# Side-chain swaps at a nanobody interface with a streptococcal Rgg protein

The target was the HTH-type transcriptional regulator Rgg C-terminal domain-containing protein from Streptococcus.

Target sequence: MNTKTISLLYRAVINKTRHFLKTDMGTHRVIPLYLFNLELLLKNNLLDSAQFFIDDLENLLTRQGYYFEKNYLLFLKGIYLIKTNQVELGKKECSKAMRICKEYNDSDTIEKLSKTFKSDFVI

Starting nanobody (VHH), numbered sequentially: EVQLVESGGGLVQPGRSLTLSCAASGFTVRFTYMGWYRQAPGKQRELVAAIIFSSTDYADSVKGRFTISRDNAKNSIYLQMNSLRPEDTALYYCAAKIDNRSSKLYWGQGTQVTVSS

Predicted starting complex, target first:
């Protein structure tokens, strides 16, 4: 997939969601959508598009009250790093995210992420 | 054309501070894995600090003393080096991994840091 096609895909998602980011309620609704798109892109190795969502999510998640989403992004960023040949740093980020899930007793998230990315990350 | 230009090296006394700068051109630092490496005489080049997005990594020998940072507007990264020690004496290189599908690092020319009484 070429850089122009990847940029157009990212731009299409941004164009459809930009106006929601003007309010707190809209932002709450957009963050899960961006995490879903990021997860799908990583699963399918569309790494150039994934980098744009990681950057946007990091900026949005500086807001208070997004502890679960920030941790979910931490894991997905770890997967991105593993897939882009920063394997040790990526493993550290994924492991930290899984420890935090265990502290929350969030077995559903642990199970989902472990199954989805089994070929990329083994606990 | 990819270029990395380091600056800010010099001769300093132990305990003092320096800030290294690396100006990048030909690519954006915004999404790029970037790092500072150093090579002392007779030693292999080693990673000092790396940054990508909000993630940072540091060599154990510099944790708590050195801080890597990025300025997207200036397309630059920095290394703040505090509490300098003689063993920090080295040629410091800026490096970037520009292609996500390659492990190739692009290197600057280096800036010398000398910590001596």
């Amino acid at each position: 997939m070429n850089t122009k096609t990847i940029s157009l895909l990212y731009r299409a998602v941004i164009n459809k969601t930009r106006h929601f980011l003007k309010t707190d309620m809209g932002t709450h609704r957009v963050i899960p959508l961006y995490l879903f798109n990021l997860e799908l892109l990583l699963k399918n190795n569309l790494l150039d598009s994934a980098q744009f969502f990681i950057d946007d999510l990091e900026n949005l998640l500086t807001r208070q009250g997004y502890y679960f989403e920030k941790n979910y992004l931490l894991f997905l960023k770890g997967i991105y790093l593993i897939k882009t040949n920063q394997v040790e740093l990526g493993k550290k980020e994924c492991s930290k995210a899984m420890r935090i899930c265990k502290e929350y007793n969030d077995s559903d998230t642990i199970e989902k992420l472990s199954k989805t990315f089994k070929s990329d990350f083994v606990i | 054309e990819v270029q990395l230009v380091e600056s800010g090296g010099g001769l300093v006394q132990p305990g003092r501070s320096l800030t290294l700068s690396c100006a990048a051109s030909g690519f954006t630092v915004r999404f790029t894995y970037m790092g500072w490496y150093r090579q002392a005489p007779g030693k292999q080049r080693e990673l000092v600090a790396a940054i990508i997005f909000s993630s940072t990594d540091y060599a154990d020998s510099v944790k708590g003393r050195f801080t890597i940072s990025r300025d997207n507007a200036k397309n630059s990264i920095y290394l703040q080096m505090n509490s300098l020690r003689p063993e920090d004496t080295a040629l410091y290189y800026c490096a970037a991994k520009i292609d996500n599908r390659s492990s190739k690092l692009y290197w600057g020319q280096g800036t010398q840091v000398t910590v001596s009484s």

All structures and outcomes described here were predicted by a model, and no binding was measured.

## CDR2 and CDR1 against the target helices

The D57Q swap in CDR2 ranked better than the starting nanobody. Binder D57 had formed a salt bridge with target K92, whereas the neutral glutamine only grazed target L89. Binder Y33 also lost its hydrogen bond to target Q86, so the contacts did not explain the gain. This variant became the baseline, the design on which further swaps were made and against which they were judged.

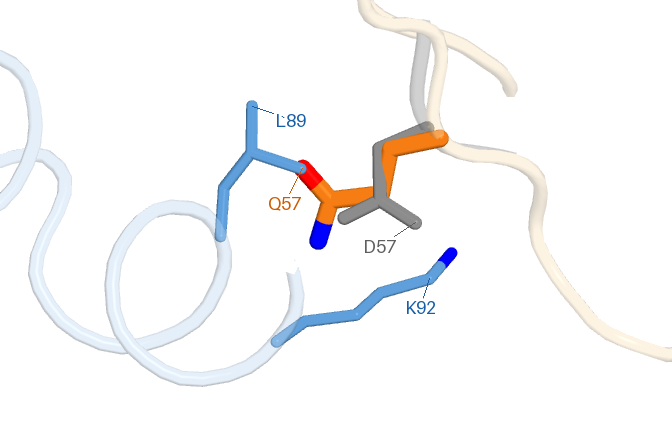
D57Q beside target L89 and K92, with the old side chain in gray, the new one in orange and target residues in blue. Only one of the repeated predictions is pictured each time, with dashes for its possible hydrogen bonds; the text goes by what most predictions agree on, which may be fewer bonds.

With F53Y+S54P, also in CDR2, computed binding went down sharply, and the pair was discarded. Binder F53 had packed against target Q51, I54, D55, K77 and Y80, while binder S54 hydrogen-bonded to target E58 and K77. The variant could not be placed reliably. Proline lacks both a hydroxyl and a backbone NH, and tyrosine may have crowded the ring's site, so either could have been responsible.

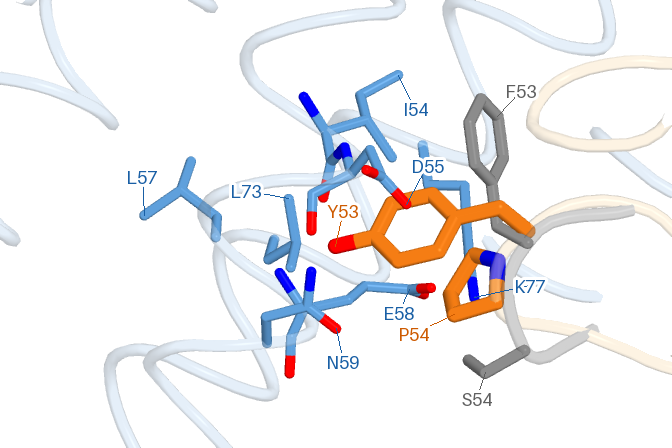
F53Y+S54P laid onto the baseline pose, near target I54, D55, E58 and K77.

The CDR1 pair R30Y+F31L ranked far worse. In the baseline, binder R30 formed salt bridges with target D55 and D56, and binder F31 lay against target Q51, F52 and D55. No dependable arrangement was predicted after the swaps. Together they removed a positive charge beside two carboxylates and an aromatic ring from the helix surface, and the two costs could not be separated.

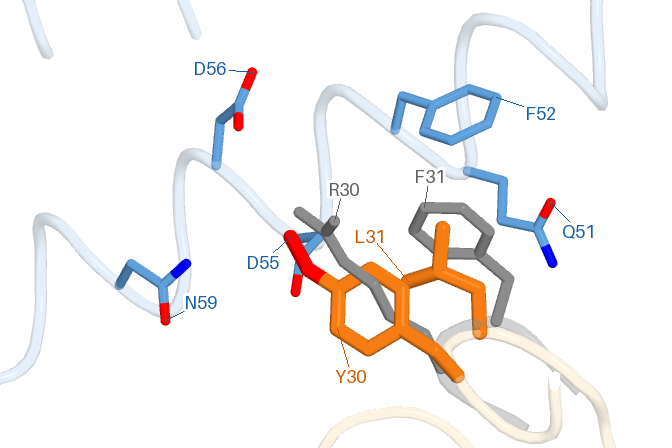
R30Y+F31L with target Q51, F52, D55, D56 and N59.

## The three CDRs around target Y80 and Q86

Y33P+N100K, spanning CDR1 and CDR3, also ranked far below the baseline. Binder Y33 had rested on target Q86, and binder N100 had hydrogen-bonded to target D48 and Y80 while touching T84. The variant's position on the target was uncertain. Proline could have disturbed the end of CDR1 as well as removing the ring, but this pair alone did not single out either swap.

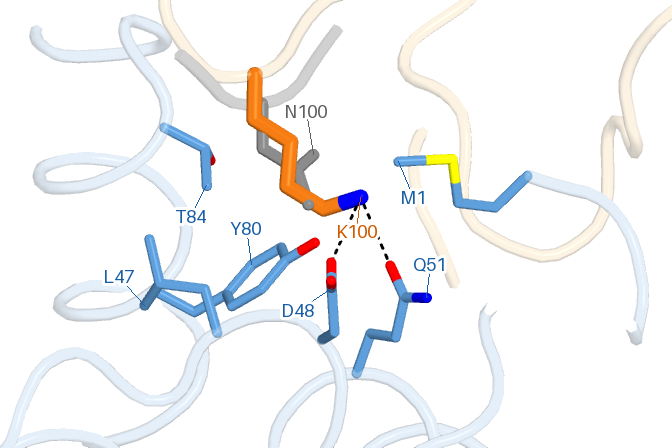
The N100K swap of the pair, among target D48, Q51, Y80 and T84.

S103Q in CDR3 left computed binding about the same. The serine had only brushed target N85, and the longer glutamine packed against it, but binder K97 lost its hydrogen bond to the backbone of that residue. One contact may have offset the other. The baseline kept S103.

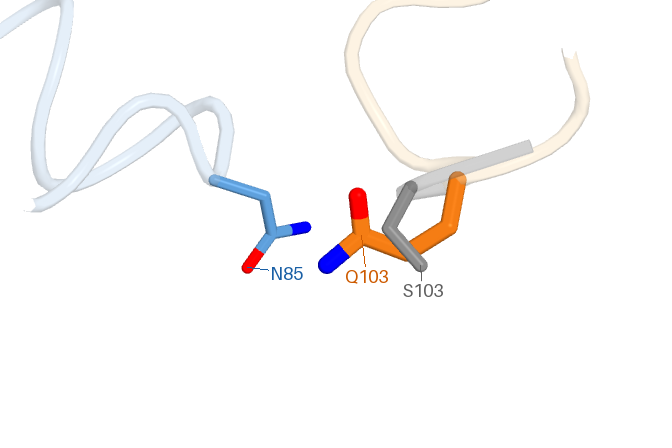
S103Q next to target N85.

Computed binding fell steeply with F31Y+Y33N in CDR1. The original rings had covered two patches, binder F31 on target Q51, F52 and D55, and binder Y33 on target Q86. The model found no convincing placement for the variant. An added hydroxyl at the first site or a much smaller, polar side chain at the second might have spoiled this packing.

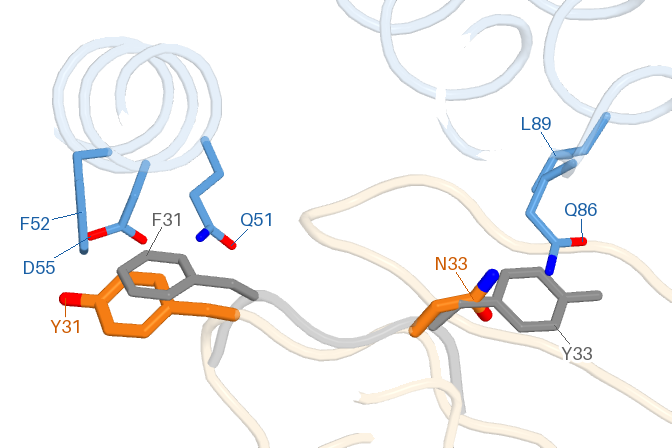
F31Y+Y33N with target Q51, F52, D55, Q86 and L89.

The CDR2 swap I52V ranked about level with the baseline and was not retained. Valine packed against target L81, as isoleucine had. Both are branched aliphatic residues suited to a leucine partner, and this contact apparently tolerated the loss of one carbon.

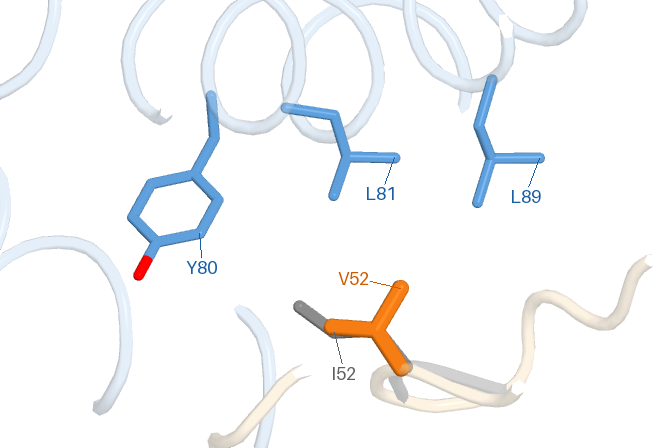
I52V near target Y80, L81 and L89.

F53R, made alone in CDR2, ranked far worse. The phenyl ring had sat among target Q51, I54, D55, K77 and Y80, and with arginine there was no trustworthy model of the complex. Although target D55 offered a possible charge partner, a flexible cation was probably a poor substitute for a flat hydrophobic ring, particularly beside target K77.

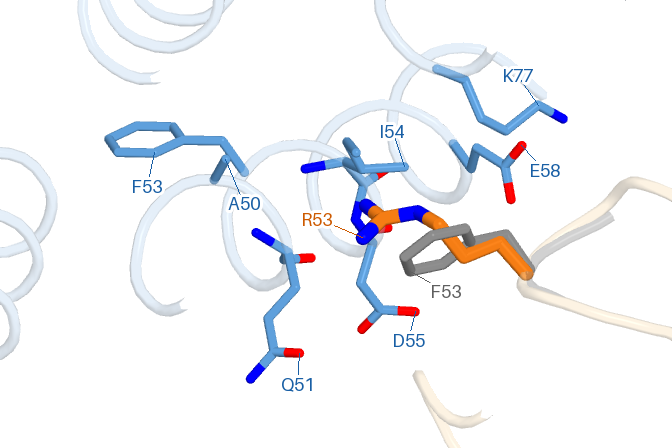
Binder F53R superimposed on the baseline pose, with target Q51, I54, D55, E58 and K77.

Combining CDR1 and CDR2 swaps in Y33I+S55D drove computed binding far down. Binder Y33 had contacted target Q86, and binder S55 had hydrogen-bonded to both K77 and E93 of the target. The new contacts could not be read with confidence. Serine can both donate and accept hydrogen bonds, whereas aspartate might repel target E93, although losing the tyrosine could have mattered as much.

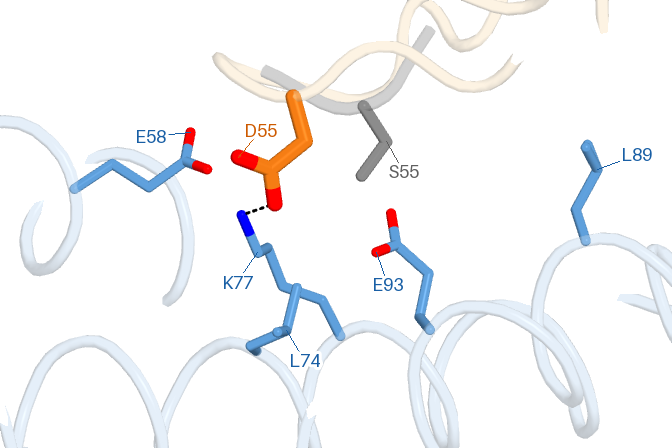
The S55D swap of the pair, with target E58, K77, L89 and E93.

I52Y+N100Q, in CDR2 and CDR3, likewise ranked far worse, leaving D57Q as the only swap carried so far. Binder I52 had met target L81, and binder N100 had bonded to target D48 and Y80. The prediction did not settle on a binding mode. Both swaps enlarged side chains already in contact, so crowding at either position was plausible.

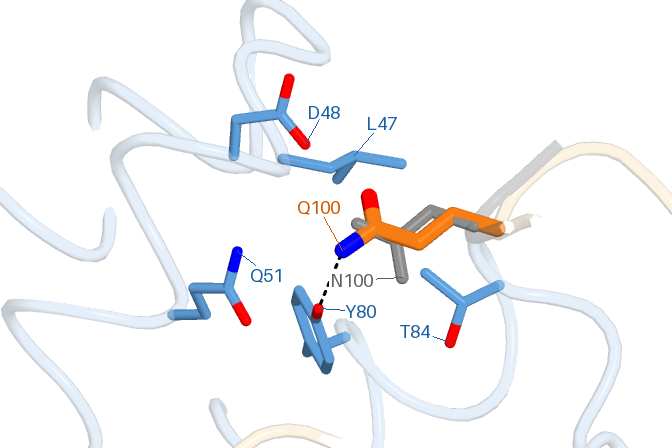
The N100Q swap of the pair, with target L47, D48, Q51, Y80 and T84.

With K97Q+N100K in CDR3, computed binding went up by a large margin, and both swaps entered the baseline. Binder K97 had hydrogen-bonded to the backbone of target N85 and packed against target Q86. Glutamine kept that packing and bonded instead to target Q86 and the backbone of target T84. At binder position 100, lysine preserved the contacts with target Y80 and T84, exchanged a hydrogen bond to target D48 for one to Q51, and added a backbone hydrogen bond with target N85.

Elsewhere, binder R101 gained a backbone hydrogen bond with target N85, and binder Q57 settled against target L89. The richer polar network around target residues 84 to 86 probably accounted for the gain, though neither swap could be credited alone. Since lysine was accommodated at position 100 here, proline became the likelier cause of the Y33P+N100K result.

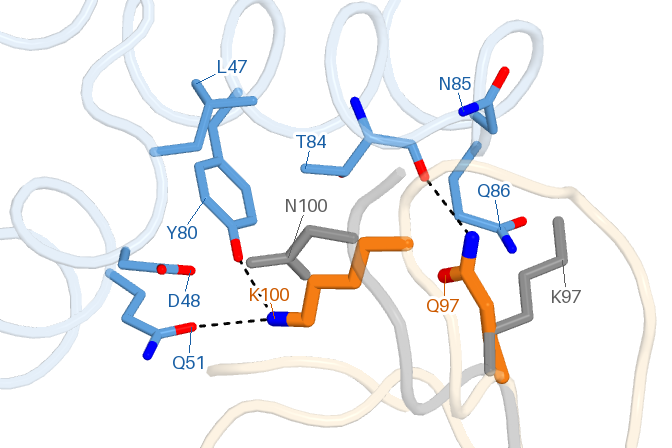
K97Q+N100K with target D48, Q51, Y80, T84, N85 and Q86.

## Polar positions in CDR2 and at the interface rim

Q57Y in CDR2 ranked far worse than this new baseline. The tyrosine maintained glutamine's contact with target L89 and also reached target E93. However, binder F53 lost its packing against target K77, and binder K100 lost its hydrogen bond to target Y80. The bulky ring may have shifted the nanobody, gaining a local contact at the expense of more useful ones.

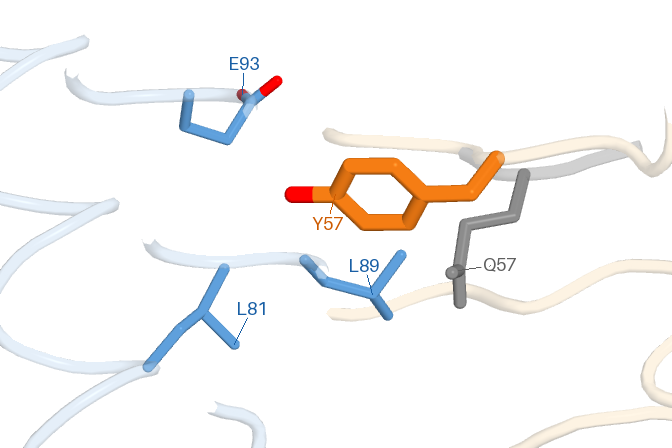
Q57Y beside target L81, L89 and E93.

Computed binding went down with S54F, another CDR2 swap, and serine was kept. Phenylalanine preserved the backbone hydrogen bond with target E58 and lay against that residue, but the side-chain hydrogen bonds to target E58 and K77 disappeared. This charged pair seemed better served by a small hydroxyl group than by a nonpolar ring.

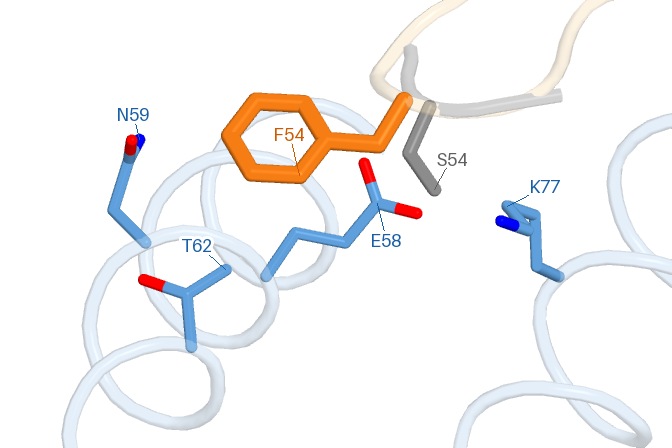
S54F with target E58, N59, T62 and K77.

T28D+S103N, in CDR1 and CDR3, ranked better and became the baseline. Neither threonine nor aspartate at binder position 28 made a persistent contact with the target, and asparagine at 103 only skimmed target N85, as serine had. The contacts therefore offered no explanation for the improvement, nor any indication of which swap produced it.

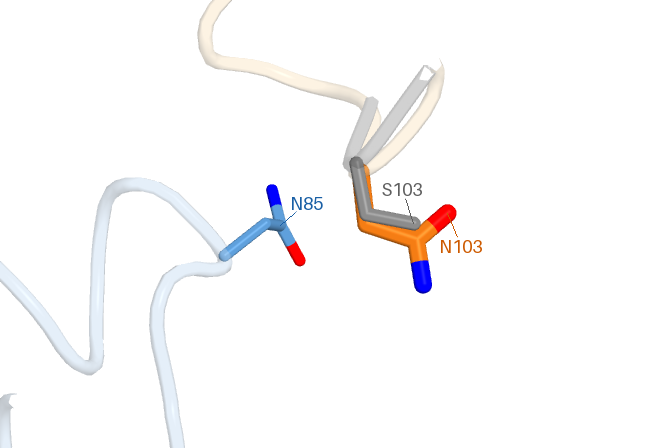
The S103N swap of the pair, beside target N85.

## Contacts around target Q51, Q86 and L89

Y33T+K100S, in CDR1 and CDR3, ranked far below the updated baseline. Binder Y33 had by then been packing against both Q86 and L89 of the target, while binder K100 engaged target Q51, Y80, T84 and N85. The variant had no reliable predicted orientation. Both replacements were much shorter and may have been unable to reach these partners.

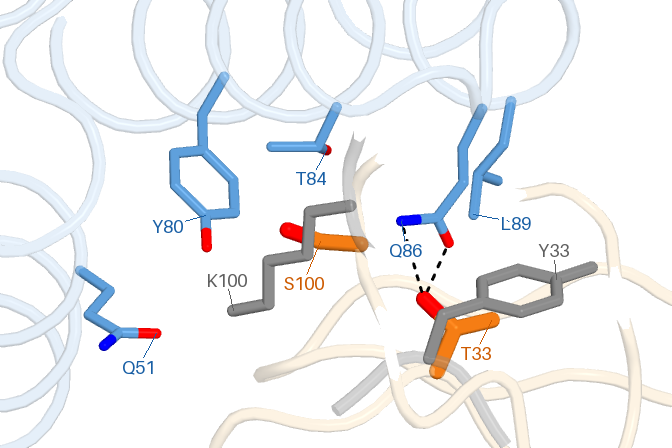
Y33T+K100S with target Q51, Y80, T84, Q86 and L89.

A large drop in computed binding followed F31N+S55G, in CDR1 and CDR2. The swaps removed the ring that lay on target Q51, F52 and D55, along with the serine that bonded to target K77 and E93 and touched L89. The resulting complex was too uncertain to interpret. Lost packing, lost hydrogen bonds or a more flexible CDR2 could each have contributed.

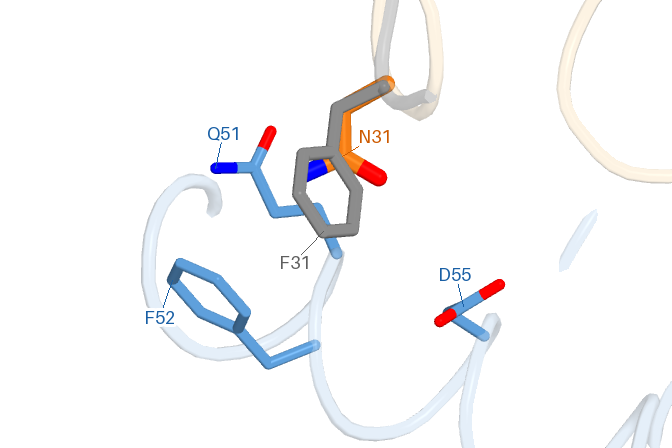
The F31N swap of the pair, overlaid on the baseline pose with target Q51, F52 and D55.

The single CDR3 swap Q97L ranked far worse. Glutamine had hydrogen-bonded to target Q86 and the backbone of target T84, whereas leucine made only glancing contact with target Q86. Packing was also lost between binder R30 and target D55, and between binder Y33 and target L89. Because leucine is similar in size but has no polar group, the result suggested that the amide was important here.

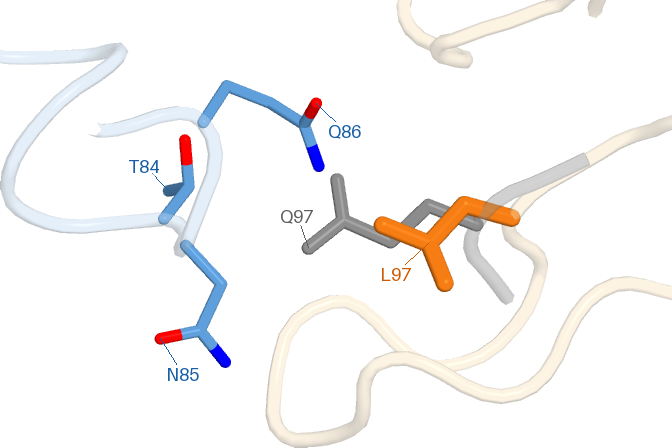
Q97L next to target T84, N85 and Q86.

For S55G+T56K in CDR2, computed binding again went far down. Glycine retained none of the serine's contacts with target K77, E93 and L89. Binder T56 had lightly touched target L89 and K92, but lysine found no lasting partner, and binder R30 stopped packing against target D55. Loss of the serine's hydrogen bonds was a plausible cause, although a new positive charge near target K92 could also have been unfavorable.

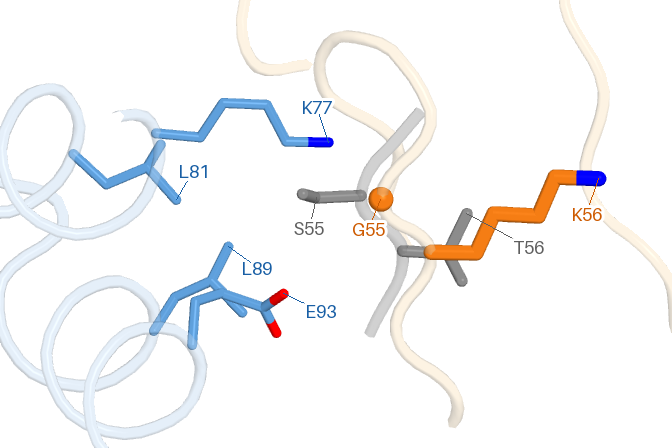
S55G+T56K with target K77, L81, L89 and E93.

F53T+Q57W, both in CDR2, ranked far worse and was set aside. Binder F53 had been nestled against target Q51, I54, K77 and Y80, and binder Q57 against target L89. The model could not position this variant with confidence. The outcome was consistent with F53R and Q57Y, in which removing the first ring or introducing one at the second site had each been costly.

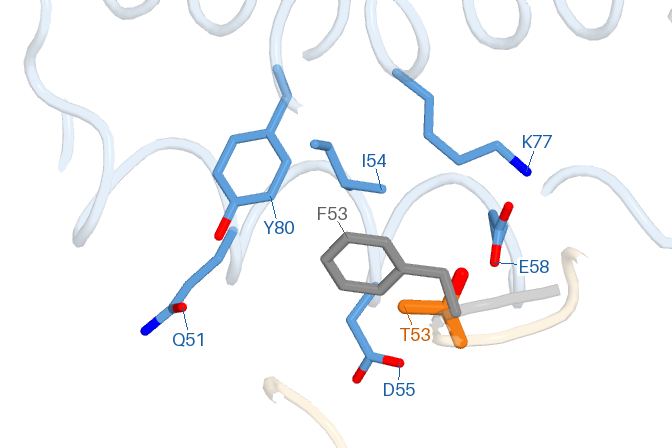
The F53T swap of the pair, placed on the baseline pose with target Q51, I54, K77 and Y80.

## The interface as a whole

The best design overall carried T28D+D57Q+K97Q+N100K+S103N. It ranked far better than the starting nanobody, and its interface was predicted with confidence.

Final sequence: EVQLVESGGGLVQPGRSLTLSCAASGFDVRFTYMGWYRQAPGKQRELVAAIIFSSTQYADSVKGRFTISRDNAKNSIYLQMNSLRPEDTALYYCAAQIDKRSNKLYWGQGTQVTVSS

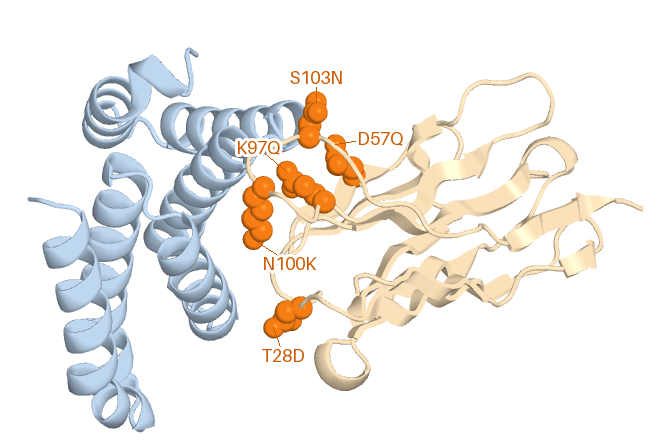
The whole final complex, with the target in pale blue, the binder in pale orange and side chains that differ from the start as orange spheres.

On the target helices, the predictions favored hydrophobic packing flanked by small polar residues. The clearest case was phenylalanine at binder position 53, against target Q51, I54, K77 and Y80. Binder position 52 accepted either isoleucine or valine against target L81. Serines at binder positions 54 and 55 supplied hydrogen bonds to the charged cluster of target E58, K77 and E93, and glutamine at binder position 57 was preferred to aspartate or tyrosine. In CDR1, the favored design kept R30 on target D55, F31 on target Q51, F52 and D55, and Y33 on target Q86 and L89. Support for those three binder residues and for S55 came only from paired swaps.

Around target T84, N85 and Q86, the predictions favored hydrogen bonding from CDR3, with glutamine at 97 together with lysine at 100, supported by a backbone bond from binder R101. Binder D28 and N103 were favored as a pair, for no evident structural reason. The changes to avoid, as judged by computed binding, were arginine at binder position 53, an aromatic ring at 54 or 57, and leucine in place of the amide at 97. Every pair that replaced binder F31, Y33, F53 or S55 also ranked far worse.